Engineer: The target is an ArsR family transcriptional regulator from Thermoprotei: MSVLLTSRGRYKILKVIYDYGEVNISRIARETGLNYSYVRKYLNELKSAGIVNERIFGRAKMYSINYTSSKALLVRDLLKVLDEVES

The starting design is a nanobody: QVQLQESGGGLVQPGGSLRLSCAASGSTSSIDVEGWYRQAPGKQRELVAAIDSDGNTYYADSVKGRFTISRDNAKNTVYLQMNSLKPEDTAVYYCTALSTSELELYWGQGTQVTVSS

Modelled complex:
Amino acid sequence: MSVLLTSRGRYKILKVIYDYGEVNISRIARETGLNYSYVRKYLNELKSAGIVNERIFGRAKMYSINYTSSKALLVRDLLKVLDEVES
Amino acid sequence: QVQLQESGGGLVQPGGSLRLSCAASGSTSSIDVEGWYRQAPGKQRELVAAIDSDGNTYYADSVKGRFTISRDNAKNTVYLQMNSLKPEDTAVYYCTALSTSELELYWGQGTQVTVSS
């Protein structure tokens, strides 16, 4: 059954990008365990919102946090609810 | 489009308690995380506490054991119970809400908390 991208899934995608600094979509999908096409769709939304930058390196698309965006920094703070160090 | 309204701030003596409320209105169904920031004059804004739609919570080390965040889904209201207040808790407290699906961050106007003898 197809599973819609949940808020926890969206949190995990964001956290992988913040933790790695720069990362390709295949690594994000593996680290999160989420469906590749759902990850791709959300990455496009993040890019359109200015939260991540996309850089093409050869055939790979790399995603990194847009640190010039105050929204991206505030999102990082609020994602602390998923911080395993706190549990 | 979400509006956040804080209430419950005020002047309290050290050791006292206050309960802040943050009522959300508008298109609230997509909100995933709600939280409280505070900012004292001349200091950086600090995330104090946060709660997500599953009930997971976060607290800054400076407030652990003294502050409790909770949510009333029926009222679309988030609370911050602040106990054992200290002068260093003096700040403007801002409610905030995040929608990870809409990629929108919402802020309240802020409510002043002053802890002074």

How does it sit?

Analyst: All structures and outcomes here are computed by structure prediction, with no binding measured. Numbering runs sequentially along each chain. The nanobody lies against helices, with CDR1 near the target's S7, R10 and Y11, CDR2 against its Y11, K80 and V81, and framework residues on its L74, D77 and L78. CDR3 reaches from the target's R10 across Y42 and L46 to L74 and L78.

Engineer: The first round mutates L to K at position 103 in CDR3. The leucine rests on the target's Y42, E45, L46 and A49, with a backbone hydrogen bond to K71.

Analyst: That is predicted to be severely damaging, and the nanobody has no reliable placement. Despite the target's nearby E45, this site is probably too hydrophobic for a charge.

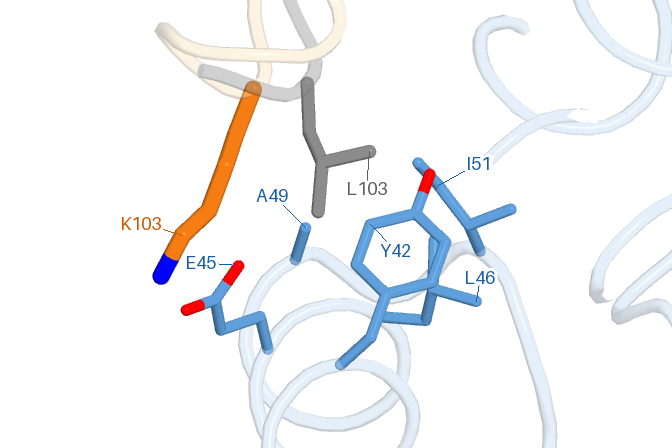
L to K at position 103 by the target's Y42, E45, L46 and A49, with the old side chain gray, the new one orange and target residues blue. Each close-up shows one of several predicted models, with close polar atoms joined by dashes; the text counts only contacts that most of the models share.

Engineer: What about T to L at position 100, also in CDR3? Threonine hydrogen-bonds to the target's R10, touches R10 and Y11, and has a backbone bond to Y42.

Analyst: The modelled interface improves, and this becomes the current lead. Leucine gives up the R10 hydrogen bond, keeps the rest and reaches the target's L79. Added nonpolar packing seems to outweigh the lost bond.

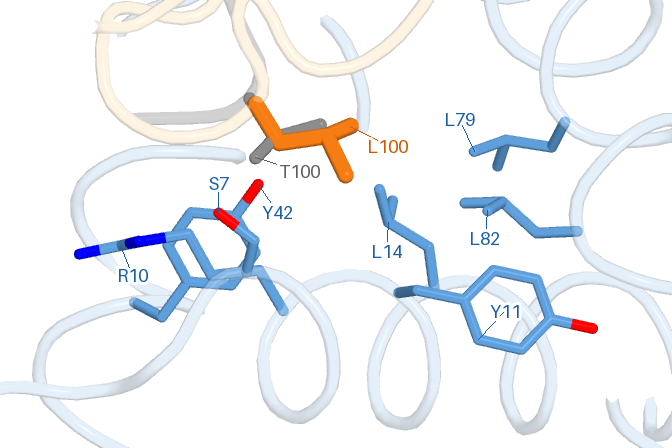
T to L at position 100, near the target's R10, Y11, Y42 and L79.

Engineer: And T to D at position 96, where CDR3 touches the target's L78?

Analyst: It is computed to be highly unfavorable, leaving no trustworthy pose. A carboxylate pressed against leucine would likely lose its water without gaining a partner.

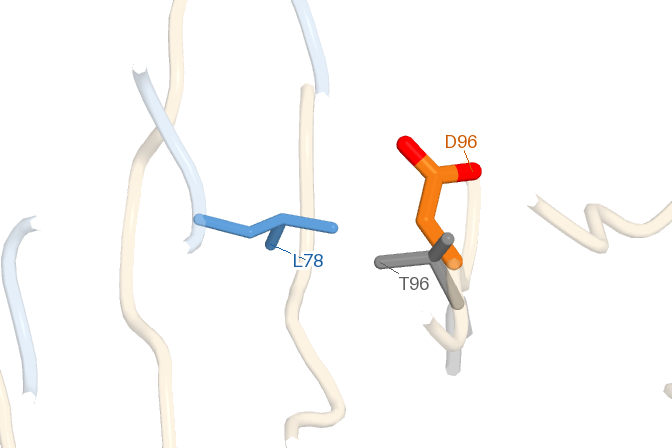
T to D at position 96, beside the target's L78.

Engineer: Next come V to I at position 33, D to Y at 52, Y to G at 58 and L to F at 105. On the target, V33 touches L78 and V81, D52 touches V81 and L82, Y58 touches K80 and V81, and L105 touches L74.

Analyst: The set is predicted to be advantageous, and all four enter the current lead. In CDR1, I33 meets the target's Y11, L78 and L82. In CDR2, Y52 packs against Y11 and L82 and hydrogen-bonds to S7 and the backbone of S7 and R8, while G58 makes little contact. In CDR3, F105 spans the target's K71, L74, V75 and L78. Fuller coverage of the helices may explain it, but no single mutation can take the credit.

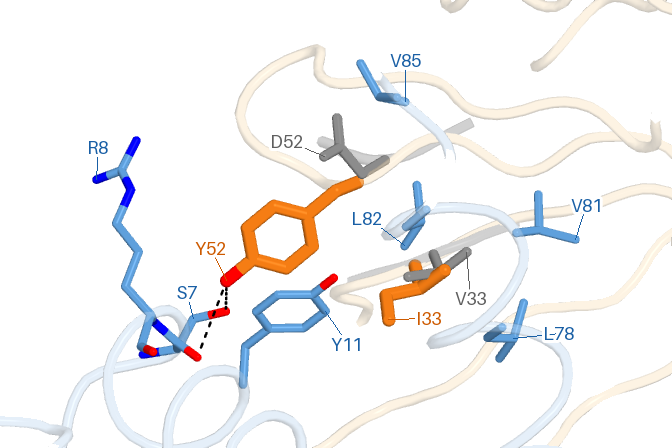
D to Y at position 52 and V to I at 33, with the target's S7, R8, Y11, L78 and L82.

Engineer: S101 in CDR3 leans on the target's R10. What does S to R at position 101 do?

Analyst: It is predicted to be tolerated, without gain, so serine stays. Arginine also touches R10, perhaps keeping its like charge out in solvent.

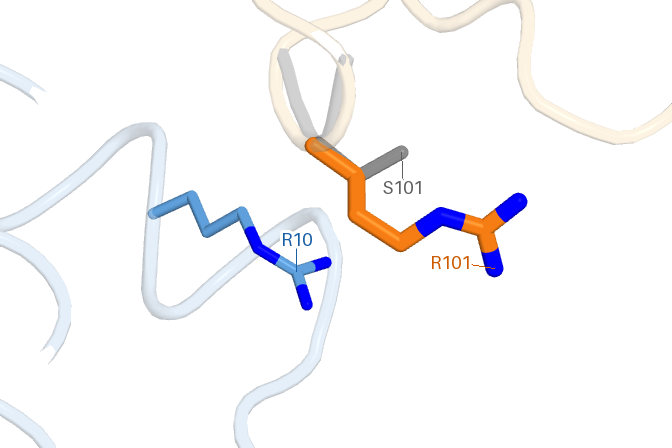
S to R at position 101, next to the target's R10.

Engineer: Now take I to F at position 33, Y to N at 52, S to D at 101 and L to Y at 103. I33, Y52 and S101 sit as just described, and L103 rests on the target's E45, L46 and A49.

Analyst: The modelled interface deteriorates sharply. F33 keeps the same partners and D101 forms a salt bridge with the target's R10, but N52 has no stable contact, Y103 loses E45, and L100 loses its bond to Y42. The salt bridge apparently cannot offset those losses, though the blame cannot be divided.

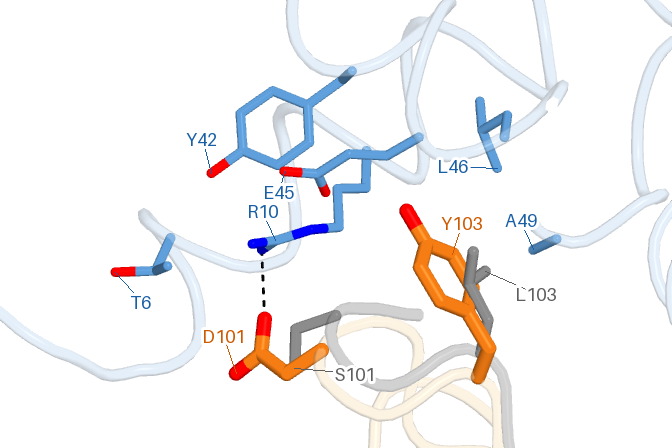
L to Y at position 103 and S to D at 101, near the target's R10, Y42, E45, L46 and A49.

Engineer: How does F to R at position 105 fare? The ring covers the target's K71, L74, V75 and L78.

Analyst: The calculation strongly disfavors it and finds no dependable pose. Arginine would put positive charge on a greasy patch beside a lysine, a likely mismatch.

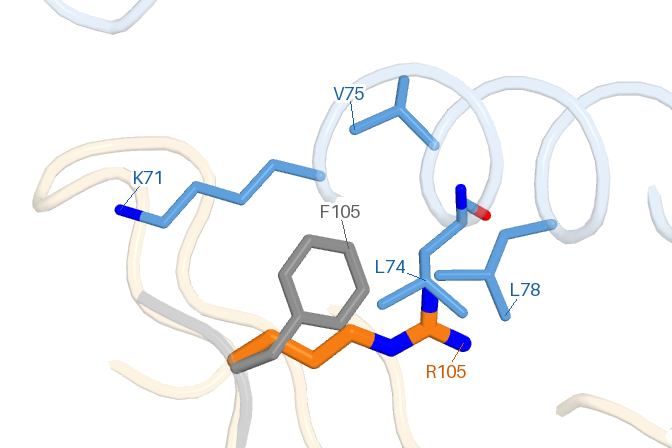
F to R at position 105, laid onto the earlier design's pose by the target's K71, L74, V75 and L78.

Engineer: Consider Y to S at position 52, L to T at 100, S to R at 101 and F to L at 105. Y52 bonds to the target's S7 and R8, L100 touches R10 and Y11, S101 touches R10, and F105 covers its patch.

Analyst: Together they are computed to be very unfavorable. S52 only grazes the target's L82, and L105 holds just L74. T100 regains the R10 hydrogen bond but swaps Y11 for L14, while R101 still touches R10. Since R101 is tolerated alone, lost packing at the other positions is the likelier cause.

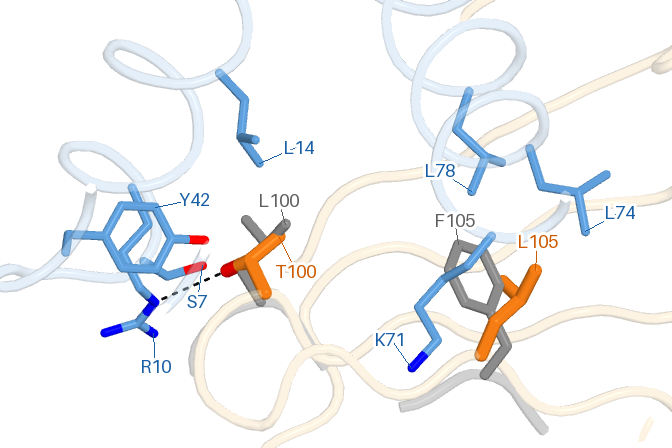
L to T at position 100 and F to L at 105, with the target's R10, L14, Y42, L74 and L78.

Engineer: G58 only brushes the target's V81 and L82. What about G to M at position 58?

Analyst: This is predicted to be heavily damaging, with no credible placement. The contacts don't explain it. The starting design accommodates tyrosine here, so any crowding would have to depend on the altered surroundings.

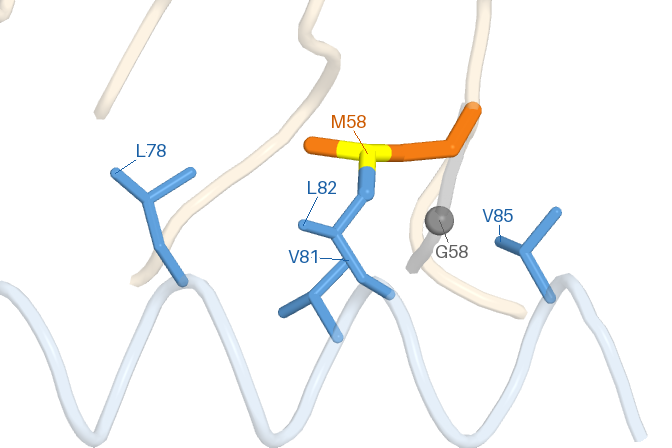
G to M at position 58, facing the target's L78, V81, L82 and V85.

Engineer: And I to M at position 33, where isoleucine meets the target's Y11, L78 and L82?

Analyst: The calculation disfavors it. M33 misses the target's L82, and F105 loses L78. Flexible methionine may fill this space less snugly than a branched side chain.

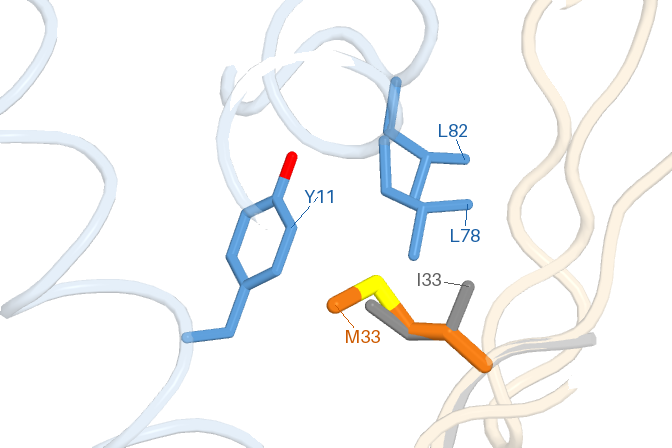
I to M at position 33, among the target's Y11, L78 and L82.

Engineer: This round has L to F at position 98 in CDR3, where leucine touches the target's L78.

Analyst: That is computed to be favorable, and F98 joins the current lead. The ring keeps L78 and adds the target's V75, plausibly covering more of the hydrophobic helix face.

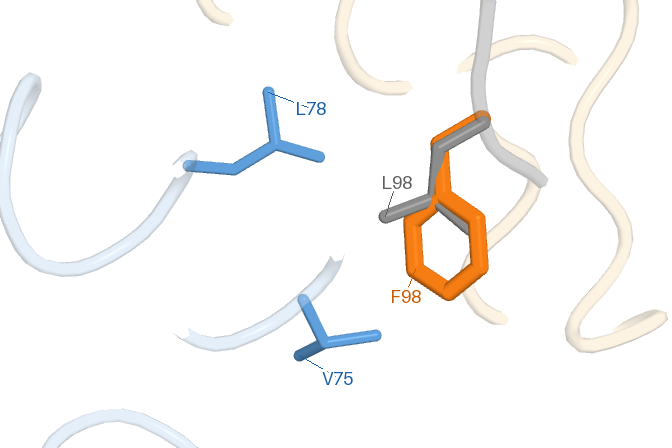
L to F at position 98, against the target's V75 and L78.

Engineer: Back at the target's Y11, L78 and L82, what does I to L at position 33 do?

Analyst: It is computed to be about neutral, so isoleucine stays. L33 touches only L78, and F98 loses that residue. Why those losses cost so little is unclear from the contacts.

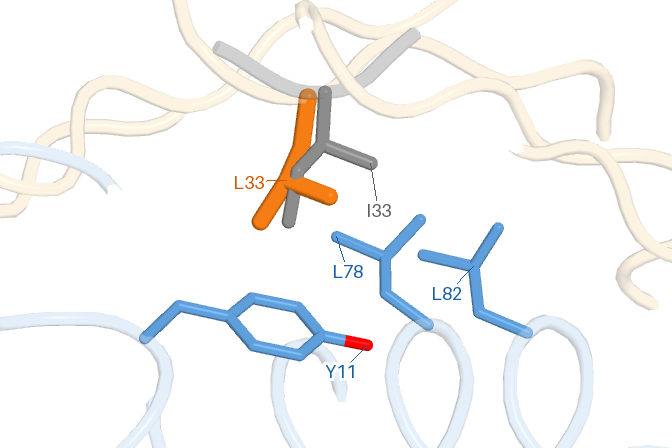
I to L at position 33, with the target's Y11, L78 and L82.

Engineer: Next are I to V at position 33, Y to T at 52, G to P at 58 and L to I at 100. I33 and Y52 share the target's Y11 and L82, G58 skims V81 and L82, and L100 touches R10, Y11 and Y42.

Analyst: The modelled interface deteriorates greatly. P58 packs against the target's V81 and V85, and I100 reaches L4 and R8 but loses the Y42 bond. V33 keeps only L78, and T52 has none of tyrosine's hydrogen bonds. The new contacts seem poor compensation, though no cause is isolated.

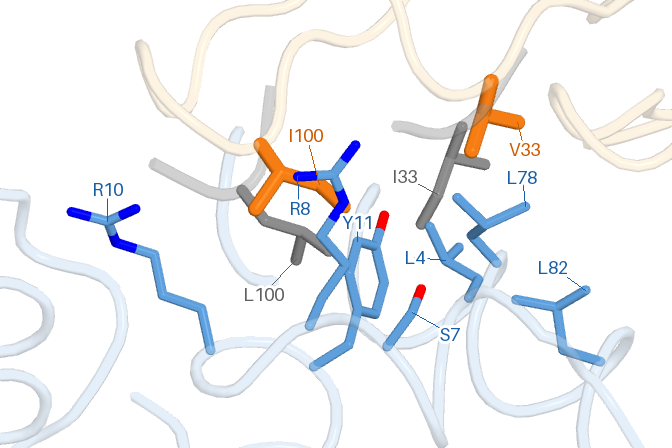
L to I at position 100 and I to V at 33, near the target's L4, R8, R10, Y11 and L78.

Engineer: What of I to V at position 33, N to F at 56, G to A at 58 and F to L at 105? I33 and F105 both touch the target's L78, while N56 and G58 lightly brush L82.

Analyst: The combination is strongly disfavored by the calculation, and no convincing pose emerges. Thinner packing at 33 and 105, or added bulk in CDR2, could be responsible.

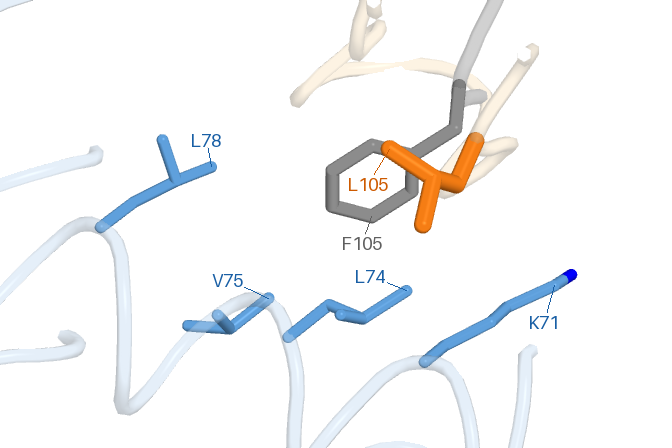
F to L at position 105, by the target's K71, L74, V75 and L78.

Engineer: Then take I to L at position 33, A to E at 50, F to Y at 98 and F to Y at 105. I33 and A50 touch the target's L82, and both rings lie on V75 and L78.

Analyst: These are predicted to be very damaging, leaving the placement uncertain. L33 is tolerated alone, so suspicion falls on the charge and hydroxyls brought to nonpolar surfaces.

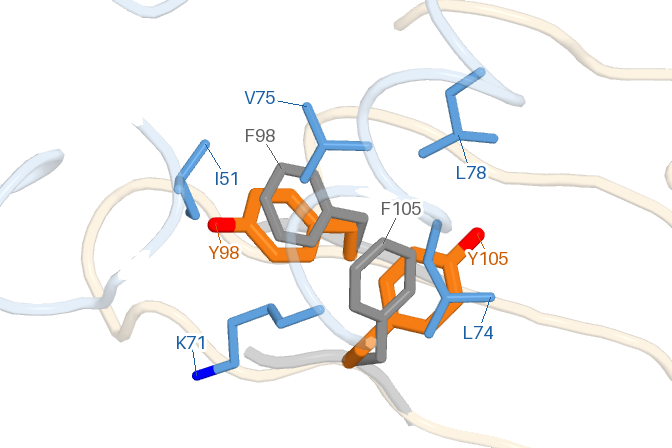
F to Y at positions 105 and 98, laid onto the earlier design's pose near the target's K71, L74, V75 and L78.

Engineer: Y59 in CDR2 hardly touches the target's V81. What about Y to W at position 59?

Analyst: The modelled interface is essentially unchanged, and tyrosine stays. Tryptophan only skims V81 too, suggesting a peripheral position.

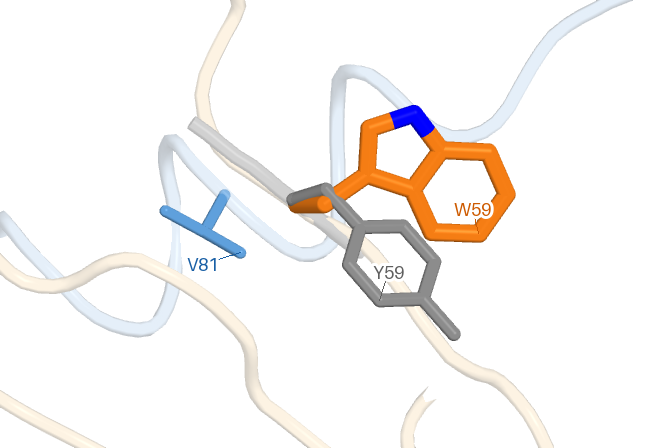
Y to W at position 59, near the target's V81.

Engineer: And Y to M at position 59, from that same light contact?

Analyst: It is predicted to be tolerated but is not kept. Methionine grazes the target's V81 and E84, probably too lightly to matter.

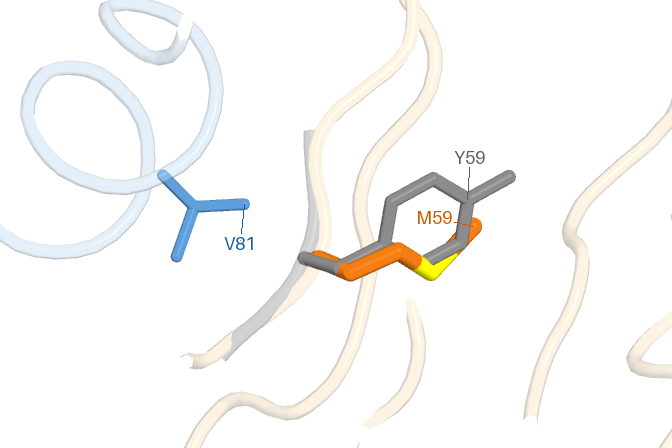
Y to M at position 59, near the target's V81.

Engineer: How about S to T at position 101, against the target's R10?

Analyst: The calculation is indifferent, so serine remains. Threonine keeps that contact, and its methyl group apparently adds little.

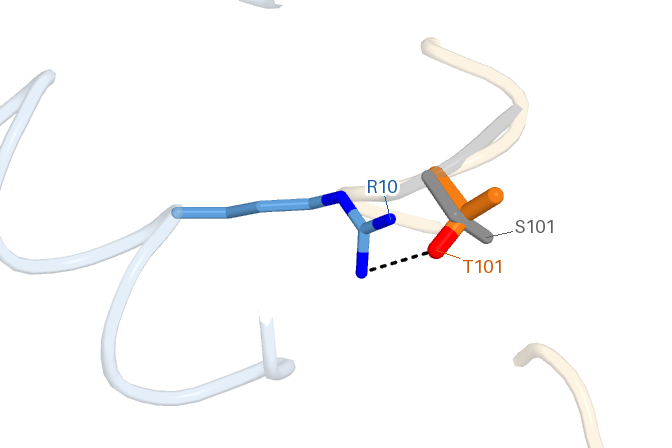
S to T at position 101, beside the target's R10.

Engineer: Now S to F at position 53, D to S at 54, L to I at 100 and F to M at 105. S53 grazes the target's S7, D54 has no stable contact, L100 touches R10, Y11 and Y42, and F105 spans K71, L74, V75 and L78.

Analyst: The set is computed to be markedly unfavorable. F53 and S54 scarcely reach the target, and I100 adds its L14. M105 keeps only L74, and the unmutated Y52 loses its hydrogen bonds. A disturbed CDR2 and the missing ring may both contribute.

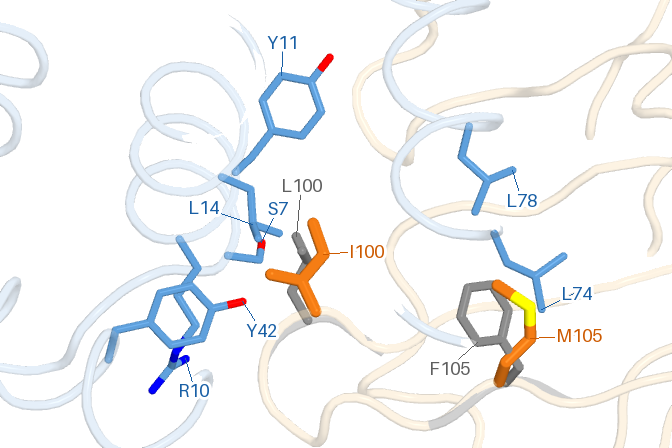
L to I at position 100 and F to M at 105, with the target's R10, Y11, L14, L74 and L78.

Engineer: Which design is best overall?

Analyst: The current lead, carrying I33, Y52, G58, F98, L100 and F105, has a confidently modelled interface and is predicted to be far better than the start: QVQLQESGGGLVQPGGSLRLSCAASGSTSSIDIEGWYRQAPGKQRELVAAIYSDGNTGYADSVKGRFTISRDNAKNTVYLQMNSLKPEDTAVYYCTAFSLSELEFYWGQGTQVTVSS

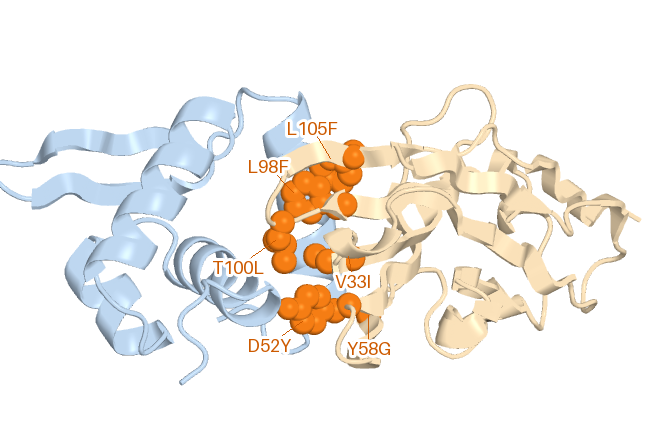
The whole final complex, with the target pale blue, the nanobody pale orange and side chains that differ from the start as orange spheres.

Engineer: What does this target want from a binder?

Analyst: The predictions favor hydrophobic coverage of the target's L74, V75, L78 and L82, using phenylalanines at nanobody positions 98 and 105 and isoleucine or leucine at 33. They favor leucine at 100 against the target's R10 and Y11, and at 103 against Y42, L46 and A49. Tyrosine at 52 combines packing with hydrogen bonds to the target's S7 and R8, though it is never changed alone. The nanobody's Y37 and E104 add polar links to the target's D77 and K71.

Positions 59 and 101 accept the single substitutions tried. The predictions argue against aspartate at 96, positive charge at 103 or 105, methionine at 33 or 58, and combinations that strip away the rings at 52 or 105.